Researcher: A methionine in a target loop, right after a proline, lies at the centre of this site. The target is a DUF3347 domain-containing protein from Marivirga, possibly just one domain of it, and the binder is a helical minibinder of 92 residues.

The target sequence is: MRIQILTVAVCLTSILFSSCNTQSSEQKSETAVDSEVSVTDDGAQNLKAGTVSKEQLEGMLSAYFNIKNALVDTHAENAKSATNELIKHISDGMHSIQEVAKKIQERETIDQIREDFEVLSQDIYKLIKENPEVEKETVYKQYCPMALDNKGAFWLSNQEEIKNPYFGNKMLKCGKVQEKL

The starting binder is: DDDVEELKRLFRRLIRKAERIFREFQRLVRNPKKTKPEELEDFLEEVEDFAQAAENFKESLKEHDVDEETIRILKLYIKKLNEIIKELKKAQ

Co-folded model of the target and the binder:
């Protein structure tokens, strides 16, 4: 271990970087302009503005945050209970969310629930992004690069403070805010 | 069923990812003309995120009384991650 660390450290001389001085000029274009395209009857899950009510989104977010908090506390049964509450708010057309929520109910370990929670987090994030006109509380997209065996994973929170649901107390503060929604 | 043993398993996984980051950095240094600006920006963000996660992990190791040798090794890896961050910022 010691010899390998020293060998790698020697390869970090800054001399090689003097030729990589490039100017970086990026323009981030926010395409927060309109969004909605007319809906067709044969569209699968092509939700448009106004298909998710304020009350429905509030209920879904409240249940989601309860799942997150249960995982922060490493309470598998509380996470399943909060998932039952989420199911009550899901529309029949929200197939992905319904599928992952039912899957969570069948899991035996908290690590399996945390794997599904990442999928659920992606689905809830997508729902929020596709319905930007629906009023809600501030939501923070938070990210830990060590989550799920170092693949990295995000979650959503109504608090800016980092409390990691993938590790709980083992790495409670692992994360950063990536986005305000 | 010891939290210390699980944290040591996480430590070994963290070290392996850090070493992948070190190899990727060496690749970028060897072939700077083949690296797009957005690729460099994405890598810098990845390393910054990982270095911050490693700092948080170090505090967790201390809280759970993991041995000082493991913590010392982690500090050396964090120092190298920070040196990489410094060099990548100069290249921007």
């Amino acid at each position: 271990m010691r010899i390998q660390i020293l060998t790698v450290a020697v390869c970090l001389t800054s001399i090689l970087f003097s030729s990589c001085n490039t100017q970086s000029s990026e323009q981030k274009s926010e395409t927060a302009v309109d969004s909605e395209v007319s809906v067709t009857d044969d569209g699968a899950q092509n939700l448009k503005a106004g298909t998710v009510s304020k009350e429905q989104l509030e209920g879904m977010l409240s249940a989601y945050f309860n799942i997150k908090n249960a995982l922060v506390d490493t309470h598998a049964e509380n996470a399943k209970s909060a998932t039952n509450e989420l199911i009550k708010h899901i529309s029949d057309g929200m197939h992905s969310i319904q599928e992952v929520a039912k899957k969570i109910q069948e899991r035996e370990t908290i690590d399996q629930i945390r794997e599904d929670f990442e999928v659920l987090s992606q689905d809830i994030y997508k729902l929020i992004k596709e319905n930007p006109e629906v009023e809600k509380e501030t939501v923070y997209k938070q990210y830990c690069p060590m989550a799920l065996d170092n693949k990295g994973a995000f979650w959503l929170s109504n608090q800016e403070e980092i409390k990691n649901p993938y590790f709980g107390n083992k790495m409670l503060k692992c994360g950063k805010v990536q986005e305000k929604l | 069923d010891d939290d210390v043993e699980e944290l040591k398993r996480l430590f070994r996984r963290l070290i392996r990812k850090a070493e992948r980051i070190f190899r990727e950095f060496q690749r970028l240094v060897r072939n700077p003309k083949k690296t797009k600006p957005e690729e460099l920006e994405d890598f810098l963000e990845e390393v910054e995120d990982f270095a911050q996660a490693a700092e948080n992990f170090k505090e967790s190791l201390k809280e759970h009384d993991v041995d000082e040798e493991t913590i010392r090794i982690l500090k050396l890896y964090i120092k190298k991650l920070n040196e990489i961050i410094k060099e990548l910022k100069k290249a921007q």

How do they meet?

Modeller: All structures and effects here come from computational prediction, and none has been confirmed by experiment. The binder's Leu14, Ala53 and Phe57 surround that methionine, the target's Met146. Nearby, binder Glu6 pairs with target Lys170, Arg13 with Asp149, and both Glu45 and Asp49 with Lys176. Each design is compared with the parent sequence, meaning the best one so far.

Researcher: What does K34E do? The binder's Lys34 sits in a loop and has no lasting contact with the target.

Modeller: The modelled interaction stays about the same, so the parent sequence stands. Glu34 also makes no steady contact, which probably explains why reversing the charge matters so little. The pose shifts, and binder Lys80 loses touch with target Ala9.

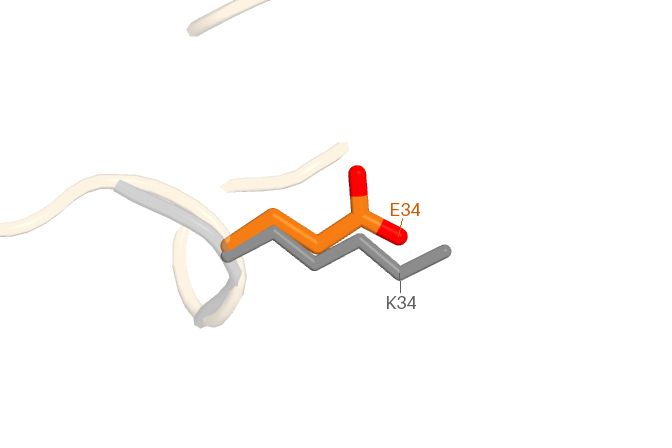
K34E with no target residue near enough to draw; in the close-ups, old side chains are gray, new ones orange and target residues blue. Only one of the repeated predictions is pictured each time, with dashes for its possible hydrogen bonds; the text goes by what most predictions agree on, which may be fewer bonds.

Researcher: What about K33E with N56V? Lys33 is a loop residue without target contacts, while Asn56, in helix 2, hydrogen bonds to the backbone of target Lys173.

Modeller: The pair is predicted to improve binding and becomes the parent sequence. In a shifted pose, Val56 packs against target Lys173 and Cys174, while Glu33 makes no contact. A compact nonpolar side chain may suit this patch better than an amide, although the two substitutions cannot be judged separately.

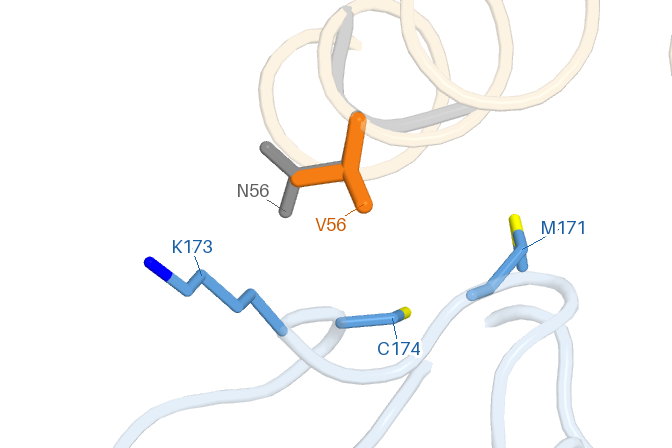
N56V beside target Met171, Lys173 and Cys174.

Researcher: And R30E with K90G? Neither Arg30 in helix 1 nor Lys90 in helix 3 holds on to the target.

Modeller: Predicted binding is essentially unchanged, and neither is kept. The binder adopts a different pose, but Glu30 and Gly90 still form no steady contacts.

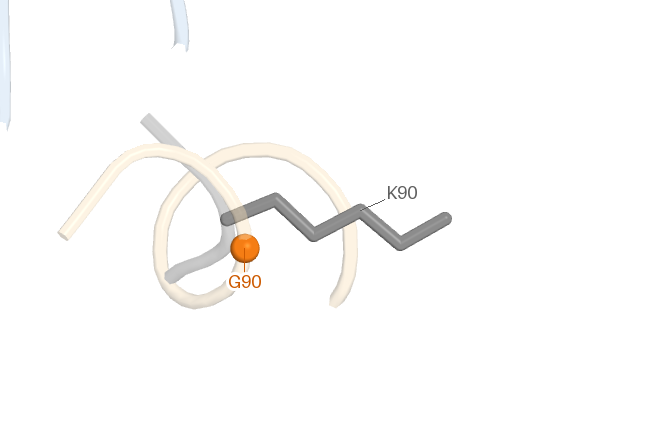
K90G, with no target residue close enough to show.

Researcher: A53N and F57W both lie in helix 2. Ala53 rests on target Pro145 and Met146, and Phe57 on Met146 and Met171. What happens?

Modeller: The modelled interaction gets much weaker, and the design is dropped. No reliable pose emerges, so the new contacts are unknown. Both side chains grow, and asparagine brings a polar group to a nonpolar surface. Crowding or poorly satisfied hydrogen bonding could be responsible, at either position or both.

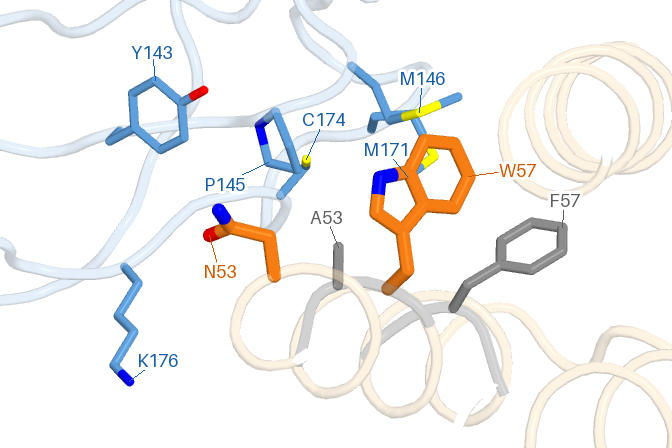
A53N and F57W with target Tyr143, Pro145, Met146, Met171, Cys174 and Lys176.

Researcher: How about F22Y with L76I? Phe22 in helix 1 and Leu76 in helix 3 have no regular partners on the target.

Modeller: There is no real change in predicted binding, so the parent sequence stays. The pose shifts, and Tyr22 packs against target Thr13, Ser14 and Phe17, with a hydrogen bond to the Ser14 backbone. Ile76 remains out of contact. The added contacts bring no evident gain, and the structure does not say why.

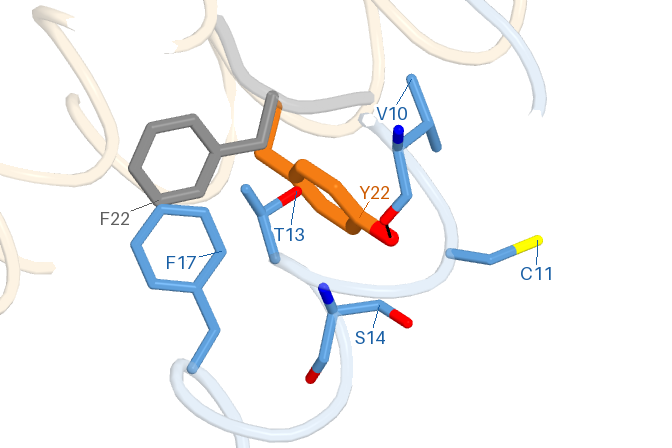
F22Y near target Val10, Cys11, Thr13, Ser14 and Phe17.

Researcher: In the parent sequence, Lys80 of helix 3 lies against target Leu12 and hydrogen bonds to its backbone. What does K80A do?

Modeller: The modelled interaction holds level, and the substitution is not adopted. The pose moves and Ala80 has no steady contact, suggesting that the lysine's hold on Leu12 contributes little.

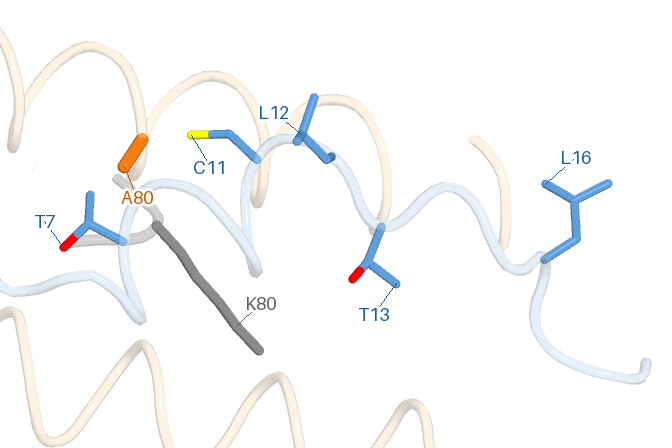
K80A with target Thr7, Cys11, Leu12, Thr13 and Leu16.

Researcher: E6D shortens an acid in helix 1. Glu6 packs on target Lys170 and forms a salt bridge with it, while also lying near the like charge of target Asp111. What follows?

Modeller: Predicted binding hardly moves, and Glu6 stays. Asp6 retains the salt bridge but loses both the packing and the proximity to Asp111. As the pose shifts, binder Asp3 also loses its bridge to Lys170. Less repulsion may offset those losses, or the retained charge pair may simply be enough.

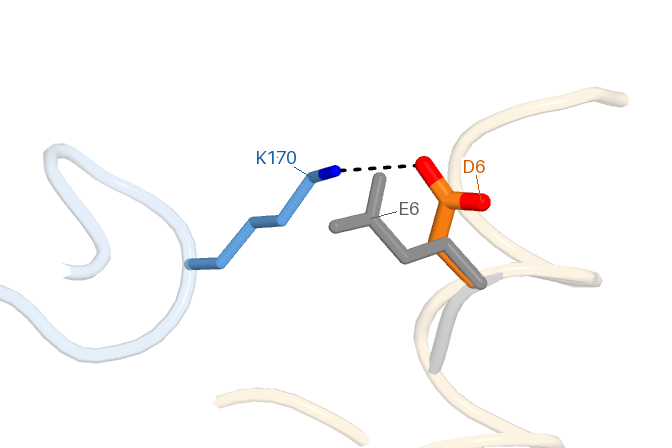
E6D beside target Lys170.

Researcher: And A91K? Ala91, at the end of helix 3, has no stable target contact.

Modeller: It leaves the modelled interaction much as it was and is not carried forward. Despite its longer reach and a shift in pose, Lys91 finds no steady partner.

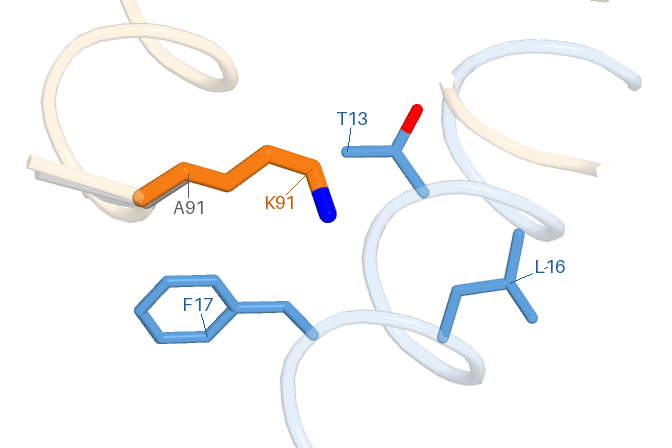
A91K with target Thr13, Leu16 and Phe17.

Researcher: What does F57L do? Phe57 in helix 2 packs against target Met146 and Met171.

Modeller: The modelled interaction gets stronger, and this design becomes the parent sequence. Leu57 packs on Met171 alone, and in the shifted pose binder Lys17 gives up its packing and backbone hydrogen bond with target Asn150. Those losses do not explain an improvement. Perhaps a smaller nonpolar side chain lets the helix settle more comfortably, which would also fit the earlier result with tryptophan, although that design changed Ala53 too.

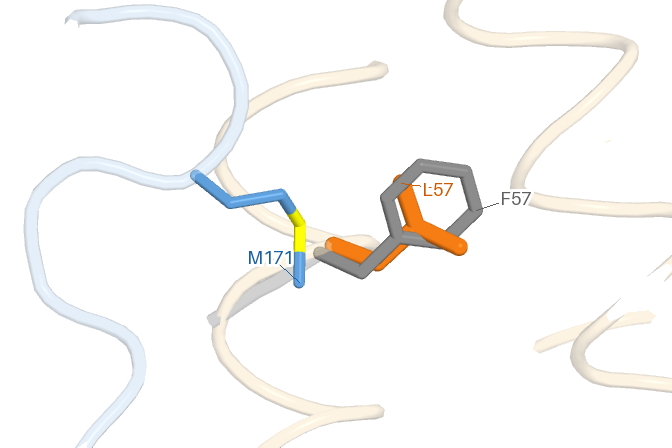
F57L next to target Met171.

Researcher: What about R72D with E87D? Arg72 and Glu87 both belong to helix 3, and neither engages the target.

Modeller: The prediction for binding is about the same, and both are set aside. The pose shifts, but neither aspartate reaches a lasting partner.

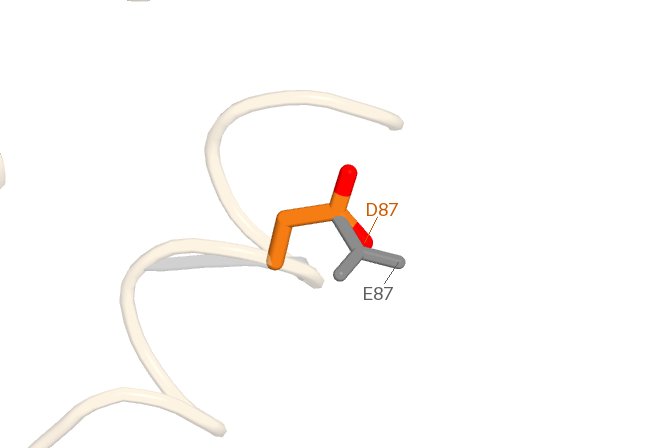
E87D, with no target residue within drawing range.

Researcher: How does K34E fare on the present parent sequence, where Lys34 still has no steady contact?

Modeller: Again the modelled interaction is largely unaffected, and Lys34 is retained. Glu34 stays clear of the target as the pose shifts, so this loop position appears indifferent to the sign of its charge.

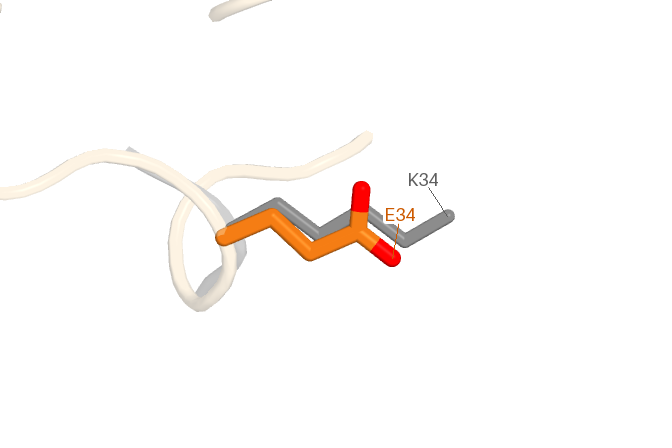
K34E, with no target residue nearby to draw.

Researcher: Suppose R20E is combined with K80A. Arg20 in helix 1 has no regular target contact, and Lys80 packs on target Leu12.

Modeller: Together they are predicted to improve binding, and both enter the parent sequence. Neither Glu20 nor Ala80 makes a steady contact. Instead the pose shifts, so that binder Phe50 gains packing on target Pro145 and Asn150, while Ala53 leaves Pro145. The benefit may come indirectly from that reseating. K80A alone made no difference on an earlier parent sequence, which hints at a role for R20E, but that substitution is never seen on its own.

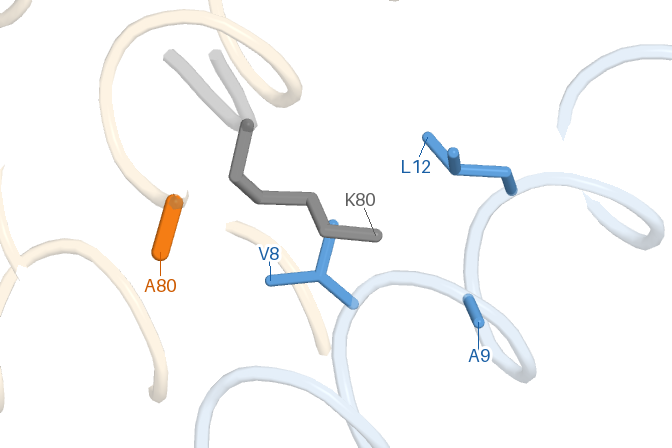
K80A near target Val8, Ala9 and Leu12.

Researcher: And Q26E, in helix 1, where Gln26 makes no persistent contact?

Modeller: Predicted binding remains level, so Gln26 stays. The pose shifts, but the added charge finds no steady partner on the target.

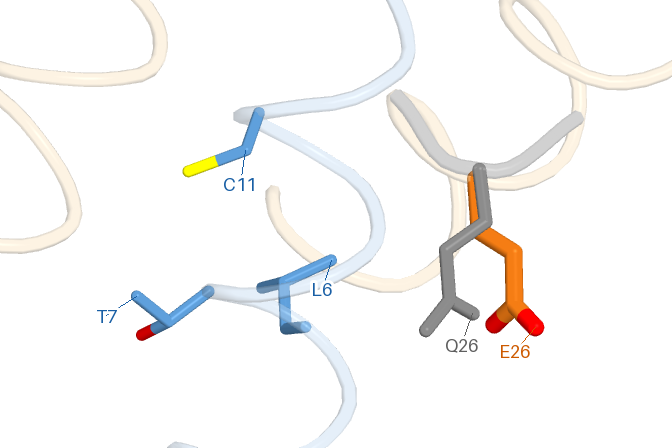
Q26E with target Leu6, Thr7 and Cys11.

Researcher: D49V and F50Y alter neighbours in helix 2. Asp49 packs on target Pro145 and Lys176 and forms a salt bridge with the lysine. Phe50 lies against Pro145, Met146 and Asn150. What is the result?

Modeller: They are predicted to impair binding severely, and the parent sequence is kept. Val49 packs on target Tyr143 and Pro145, but the salt bridge is gone. Tyr50 touches Pro145 and hydrogen bonds to its backbone, yet loses Met146 and Asn150. With the shift in pose, binder Leu7 also leaves Lys170 and Phe25 leaves Leu12. Both the missing charge pair and the displaced ring are plausible causes, and their shares cannot be separated.

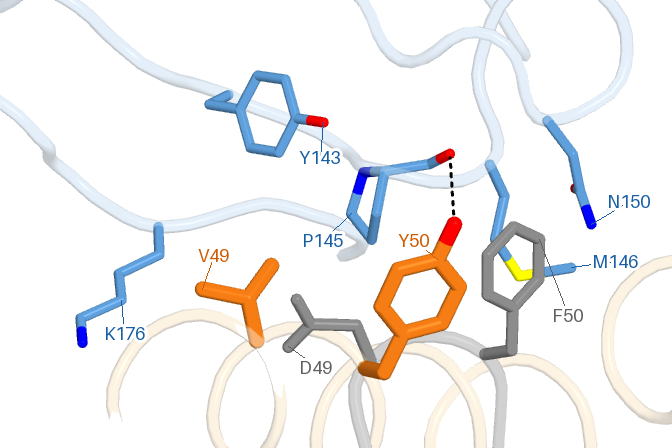
D49V and F50Y among target Tyr143, Pro145, Met146, Asn150 and Lys176.

Researcher: What about F50L alone, replacing that same ring against Pro145, Met146 and Asn150?

Modeller: The modelled interaction gets weaker, so Phe50 stays. Leu50 only grazes Pro145 and Met146. In the shifted pose, binder Arg13 gains a hydrogen bond to the Met146 backbone, which evidently does not compensate. The position seems to need the broad face of phenylalanine, since leucine covers less and the tyrosine design sits differently.

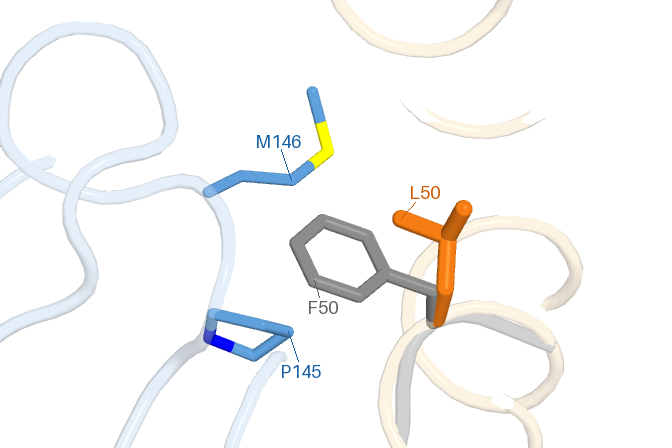
F50L beside target Pro145 and Met146.

Researcher: Which design comes out best overall?

Modeller: The one carrying R20E, K33E, N56V, F57L and K80A. Its modelled interaction is much stronger than that of the starting binder, and its interface is predicted with confidence.

Its sequence is: DDDVEELKRLFRRLIRKAEEIFREFQRLVRNPEKTKPEELEDFLEEVEDFAQAAEVLKESLKEHDVDEETIRILKLYIKALNEIIKELKKAQ

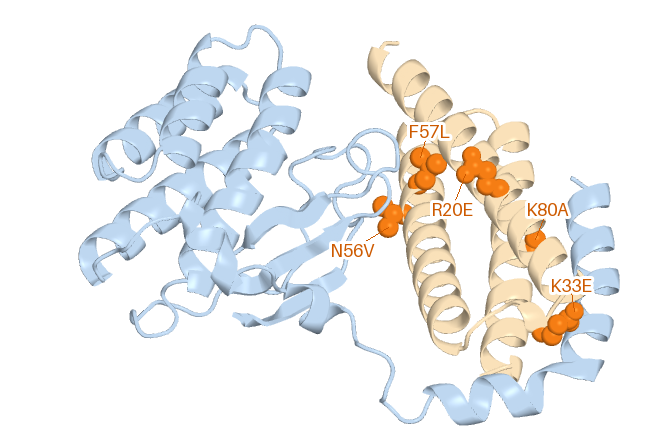
The final complex, with the target pale blue, the binder pale orange and side chains that differ from the start as orange spheres.

Researcher: So what does this target want from a binder?

Modeller: The predictions favor nonpolar cover around target Pro145, Met146 and Met171. Binder Leu10, Leu14, Phe50 and a small Ala53 gather on Met146, with phenylalanine preferred over leucine at 50. Beside Met171, leucine is preferred over phenylalanine at 57, and the favored design has valine at 56.

Polar contacts border that patch. Binder Asp3 and Glu6 pair with target Lys170, Glu45 and Asp49 with Lys176, and Arg13 with Asp149, while Ser60 hydrogen bonds to the Lys170 backbone. Most of these are never substituted, so their individual worth is uncertain.

The predictions argue against enlarging 53 and 57 together, shrinking Phe50, or trading the Asp49 and Phe50 pair for valine and tyrosine. Changes away from the interface mostly do little, and an extra contact is no guarantee of stronger predicted binding.